Researcher: The target is the uncharacterized protein MG376 from Mycoplasma genitalium: MLNCVFLEGEIESTKWSHKKTGFLVTIKQKRLFGERSFTDFFVFYANGQLAFELEAYTQKFKTISIEGILRTYLEKRSGIWKTTIEVVKIMKPNSKVMIDYQES

The starting antibody Fv, numbered sequentially along each chain, is: VH: EVQLVQSGAEVKKPGASVKVSCKASGYTFTTGSTHWVRQAPGQGLEWIGGIIPLVDTAKYRQKFQGRVTMTADTSTSTVYMELSSLRSEDTAVYYCARLVYVLDSVLTLSSYFVWGQGTLVTVSS VL: DVQVTQSPSSLSASVGDRVTITCRSSQSILYDNGKALLSWYLHKPGKAPQLLIYEGSNRLSGVPDRFSGSGSGTDFTLTISSLQPEDFATYYCMQYLDYPLTFGQGTKVEIK

Modeller: All structures and outcomes here are computational predictions, not measurements.

Researcher: Is VH Thr31Asp beneficial, detrimental or neutral?

Modeller: Beneficial, by prediction. In CDR-H1, threonine rests against target Lys89 and hydrogen-bonds to the target's Ile90 backbone. Aspartate trades that bond for a salt bridge with Lys89. Pairing the charges seems to outweigh the loss of neighbouring contacts from VH Thr30 and Gly32. This becomes the best design so far.

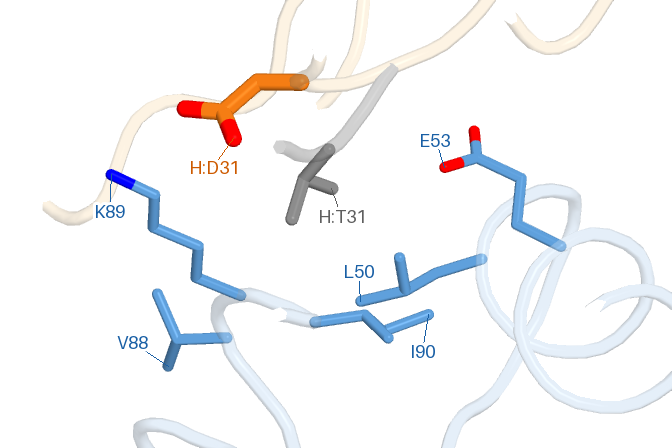
VH Thr31Asp beside target Lys89 and Ile90, with the old side chain gray, the new one orange and target residues blue. Each close-up shows one of several predicted models, with close polar atoms joined by dashes; the description keeps to bonds found in a majority of the models.

Researcher: Does VH Asp31Trp + VH Leu109Ile cost us any binding?

Modeller: Yes, predicted binding falls sharply. Tryptophan removes the charge facing target Lys89, while isoleucine reshapes a CDR-H3 side chain that lies against target Val88. The variant has no reliable pose, so neither mutation can be singled out. Both are dropped.

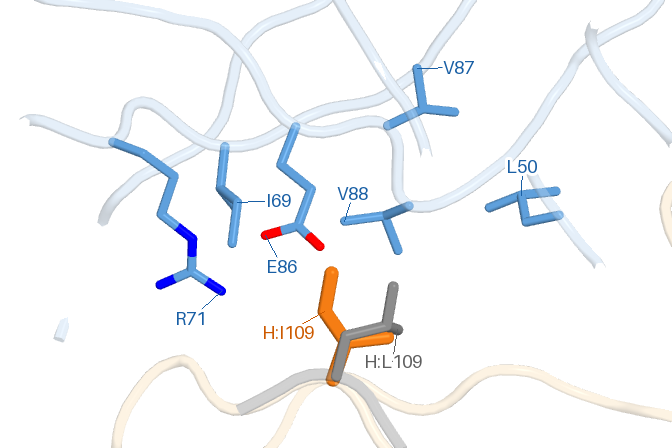
VH Leu109Ile near target Leu50, Ile69 and Val88.

Researcher: True or false: VH Asp31Ser + VL Tyr31Thr changes binding very little.

Modeller: False, though only just: predicted binding improves slightly. Serine gives up the salt bridge but hydrogen-bonds to the target's Ile90 backbone through both its side chain and its backbone, and the VH Thr30 and Gly32 contacts return. In CDR-L1, threonine touches target Asn47 as tyrosine does. Either could supply the gain, and both carry forward.

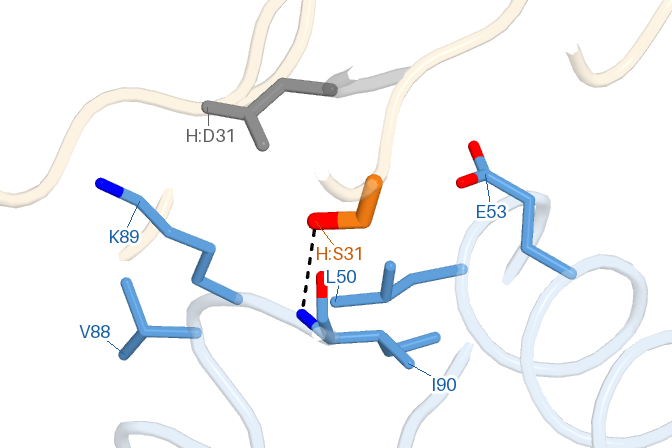
VH Asp31Ser beside target Lys89 and Ile90.

Researcher: Which label fits VH Ser31Thr + VL Thr31Asp: beneficial, detrimental or neutral?

Modeller: Neutral in the prediction. VH Thr31 keeps the side-chain bond to target Ile90 but loses the backbone pairing, and VL Asp31 still meets target Asn47. New contacts with the target's C-terminal tail bring no evident advantage, so the pair is left behind.

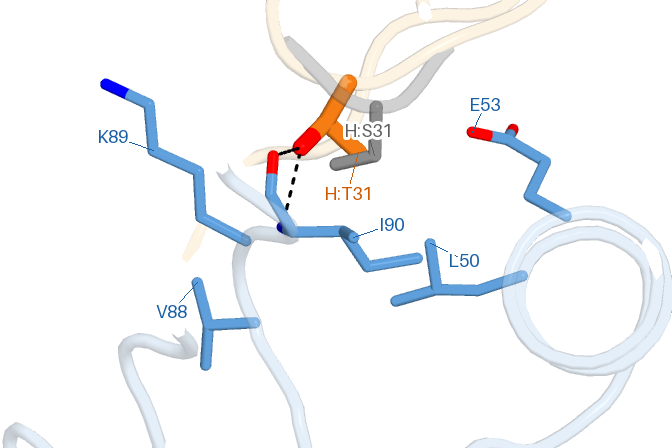
VH Ser31Thr near target Val88, Lys89 and Ile90.

Researcher: Is there a binding cost to VH Ser31Asp + VH Val100Ile?

Modeller: No, it gains predicted binding. Aspartate restores the salt bridge to target Lys89 in place of the bonds to target Ile90. VH position 100, in CDR-H3, makes no consistent target contact with either side chain. The salt bridge is a plausible cause, but an indirect effect of isoleucine is possible. Both enter the best design so far.

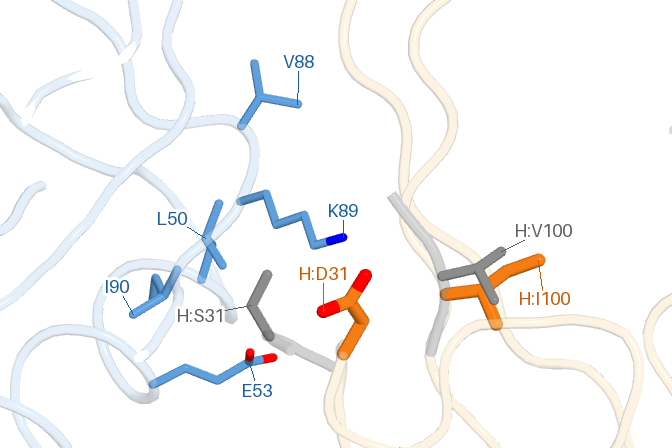
VH Ser31Asp + VH Val100Ile, with target Leu50, Glu53 and Lys89.

Researcher: True or false: VH Asp31Glu + VH Ser33Arg makes little difference.

Modeller: False; modelled binding deteriorates greatly. Glutamate keeps the charge but loses the bridge to target Lys89, contacting target Tyr57 and Lys92 instead. Arginine presses against target Glu53, which serine only grazes. In CDR-H2, VH Leu54 loses target Ile90 and VH Val55 loses target Phe61, suggesting that the longer side chains disturb the neighbouring fit. Neither stays.

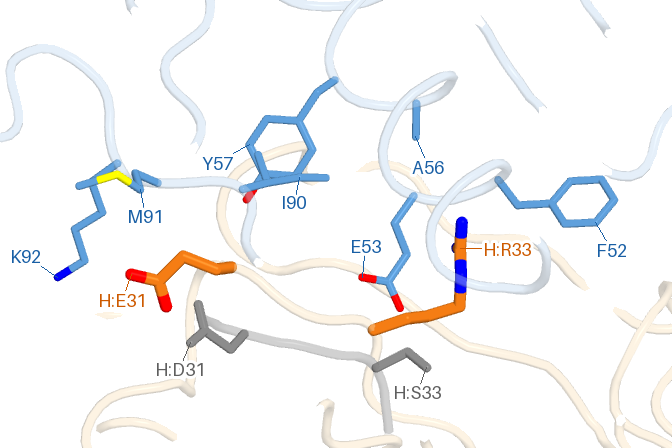
VH Asp31Glu + VH Ser33Arg among target Glu53, Tyr57 and Lys92.

Researcher: Would you call VL Thr31Asp + VL Asp98Asn beneficial, detrimental or neutral?

Modeller: Neutral, as computed. VL Asp31 preserves the contact with target Asn47, and VL position 98 in CDR-L3 remains at the fringe of target Gln49. VL Asn33 gains hydrogen bonds to target Asn47 and Glu86, without apparent benefit. The design stays as it is.

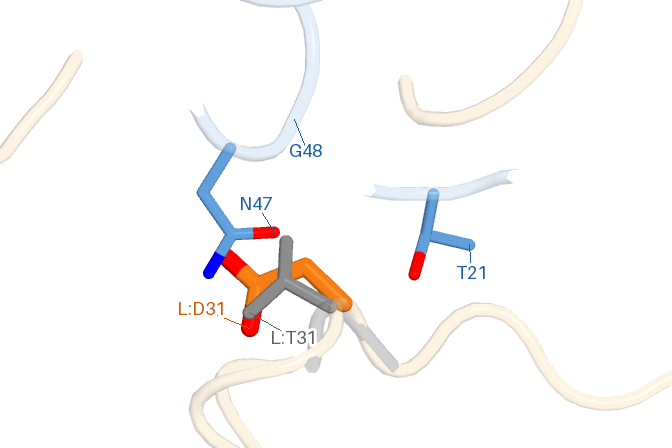
VL Thr31Asp near target Thr21, Asn47 and Gly48.

Researcher: Do we lose anything with VH Asp31Ser + VL Thr31Glu?

Modeller: Yes, predicted binding weakens, and the pair is rejected. Serine exchanges the salt bridge for a bond to the target's Ile90 backbone. Glutamate reaches the target's Gly48 backbone, while VL Asp32 loses its packing against target Thr21. The missing bridge may matter, but the same serine mutation appears in an earlier slight gain, so its context probably matters too.

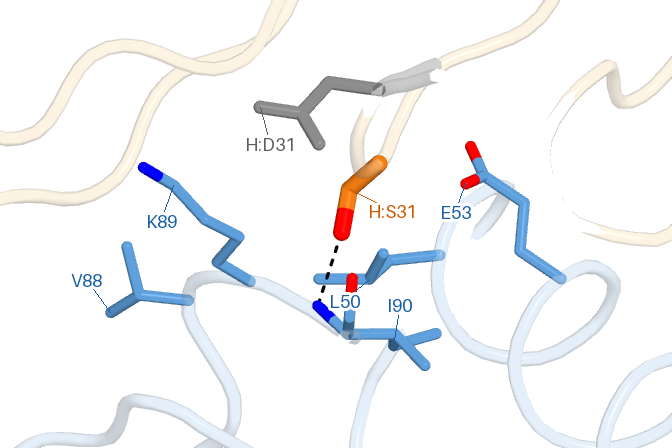
VH Asp31Ser with target Glu53, Lys89 and Ile90.

Researcher: True or false: VH Asp31Glu + VH Gly32Tyr leaves binding much the same.

Modeller: False; predicted binding is far worse, and both are discarded. No dependable pose emerges to explain it. VH Gly32 lies just beside target Glu53, where a tyrosine ring may not fit, and glutamate may again miss target Lys89.

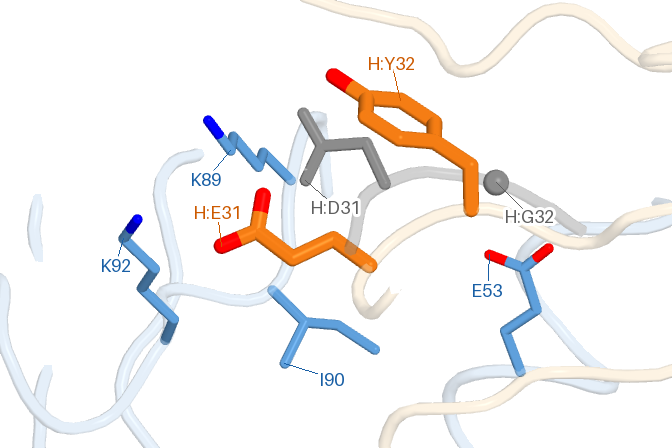
VH Asp31Glu + VH Gly32Tyr, with target Glu53, Lys89 and Lys92.

Researcher: Choose a label for VH Phe113Leu + VL Leu101Phe: beneficial, detrimental or neutral.

Modeller: The prediction is neutral. VH position 113 has no lasting target contact either way. In CDR-L3, phenylalanine settles against target Gln49, which leucine hardly reaches, but the pair offers no advantage and is not adopted.

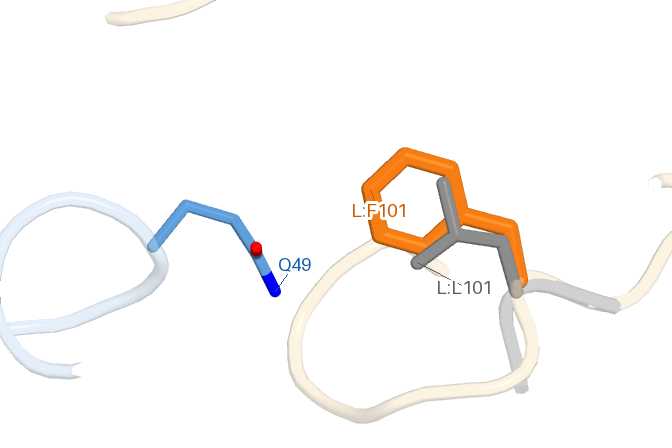
VL Leu101Phe beside target Gln49.

Researcher: Does VL Thr31Asn + VL Leu101Trp cost any binding?

Modeller: Yes, a large loss is predicted, so neither is kept. Asparagine only skims target Asn47, where threonine makes firm contact. Tryptophan meets target Gln49, and VL Asn33 gains bonds to target Asn47 and Glu86. These contacts don't explain so large a drop. Tryptophan might be too bulky where phenylalanine fits, but its effect isn't isolated.

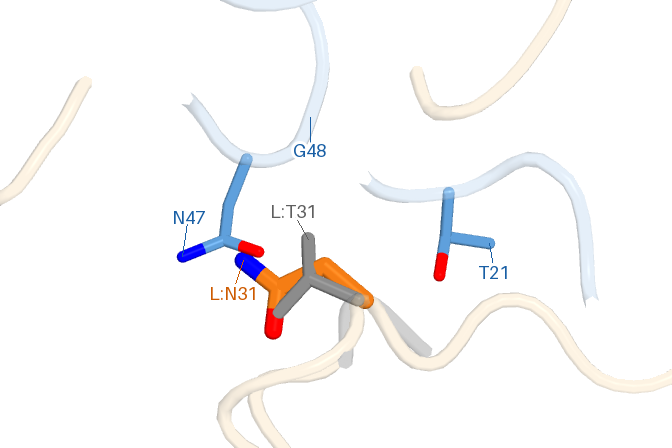
VL Thr31Asn near target Thr21, Asn47 and Gly48.

Researcher: True or false: VL Leu97Phe + VL Asp98Gly has little effect on binding.

Modeller: True, in the model. VL position 97 trades its backbone bond to target Gln49 for contact with target Thr21, while position 98 stays peripheral. VL Leu37 gains contact with target Gly48, and VL Asp32 loses bonds to target Ser17 and Thr21. Gains and losses may cancel; the best design so far stands.

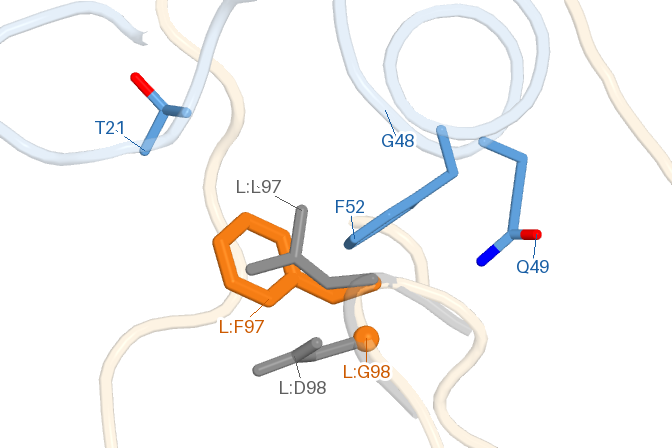
VL Leu97Phe + VL Asp98Gly, with target Thr21, Gln49 and Phe52.

Researcher: Is VL Asn33Asp beneficial, detrimental or neutral?

Modeller: Neutral by prediction, and not carried forward. Asparagine only brushes target Asn47 and Glu86. Aspartate hydrogen-bonds to Asn47 but puts a negative charge near Glu86, and that repulsion may offset the bond.

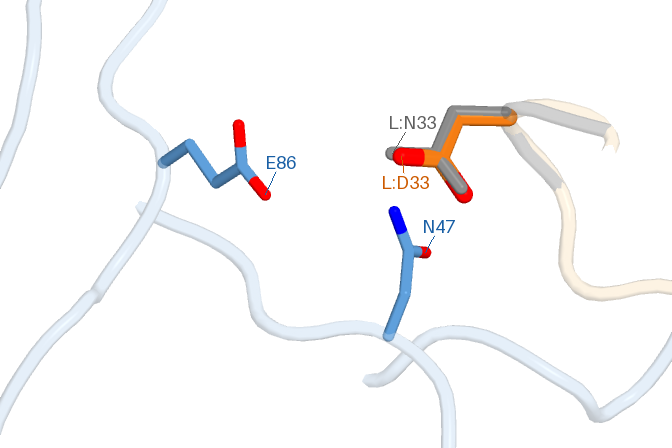
VL Asn33Asp beside target Asn47 and Glu86.

Researcher: Does VL Asn33Val + VL Tyr99Asn sacrifice any binding?

Modeller: No cost; predicted binding holds. Valine makes only a glancing contact with target Asn47. VL Asn99 retains a hydrogen bond to target Gln49 but lacks tyrosine's packing against target Phe52, which therefore looks dispensable. Without a gain, the pair is set aside.

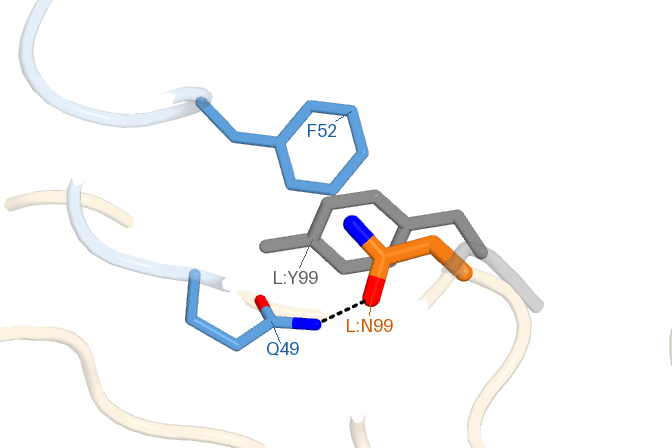
VL Tyr99Asn beside target Gln49 and Phe52.

Researcher: True or false: VH Leu99Gly + VH Leu103Ile changes binding very little.

Modeller: False; computed binding deteriorates severely, and the variant is dropped. These CDR-H3 leucines lie against target Gln49 and Ile69, respectively. Glycine removes a side chain and may loosen the loop, while isoleucine moves a branch point. With no trustworthy pose, the cause remains uncertain.

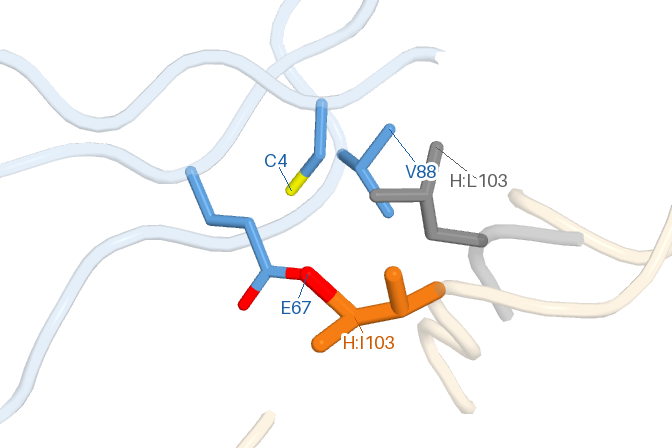
VH Leu103Ile, with the old binder laid onto the new pose, near target Cys4, Glu67 and Val88.

Researcher: Which design is best overall?

Modeller: The one carrying VH Thr31Asp + VH Val100Ile + VL Tyr31Thr. It has a confidently modelled interface and is predicted to bind far better than the start: VH: EVQLVQSGAEVKKPGASVKVSCKASGYTFTDGSTHWVRQAPGQGLEWIGGIIPLVDTAKYRQKFQGRVTMTADTSTSTVYMELSSLRSEDTAVYYCARLIYVLDSVLTLSSYFVWGQGTLVTVSS VL: DVQVTQSPSSLSASVGDRVTITCRSSQSILTDNGKALLSWYLHKPGKAPQLLIYEGSNRLSGVPDRFSGSGSGTDFTLTISSLQPEDFATYYCMQYLDYPLTFGQGTKVEIK

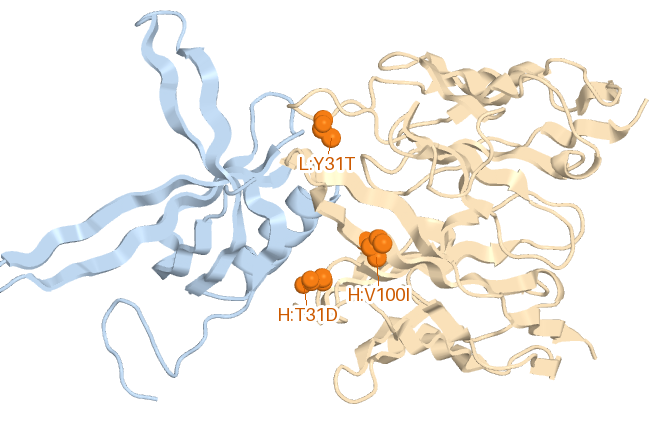
The final complex, with the target pale blue, the binder pale orange and side chains that differ from the start as orange spheres.

Researcher: What does this target want from a binder?

Modeller: The predictions favor aspartate at VH 31, paired with target Lys89, the only improvement isolated by a single mutation. They keep hydrophobic side chains at VH 52, 54 and 55 along the target helix bearing Glu53 and Tyr57, and leucines at VH 99, 103, 107 and 109. VH Tyr101 hydrogen-bonds to target Leu50 and Glu53. None of those positions is varied alone.

On VL, a small threonine at 31 suffices beside target Asn47, Asp32 bonds to target Ser17 and Thr21, and CDR-L3 offers hydrogen bonds to target Gln49. VL 33 and 97 to 99 tolerate the substitutions tried.

Judging from paired mutations only, the predictions favor avoiding long or bulky side chains at VH 31 to 33, changes to the contacting CDR-H3 leucines, and VL Asn31 combined with VL Trp101.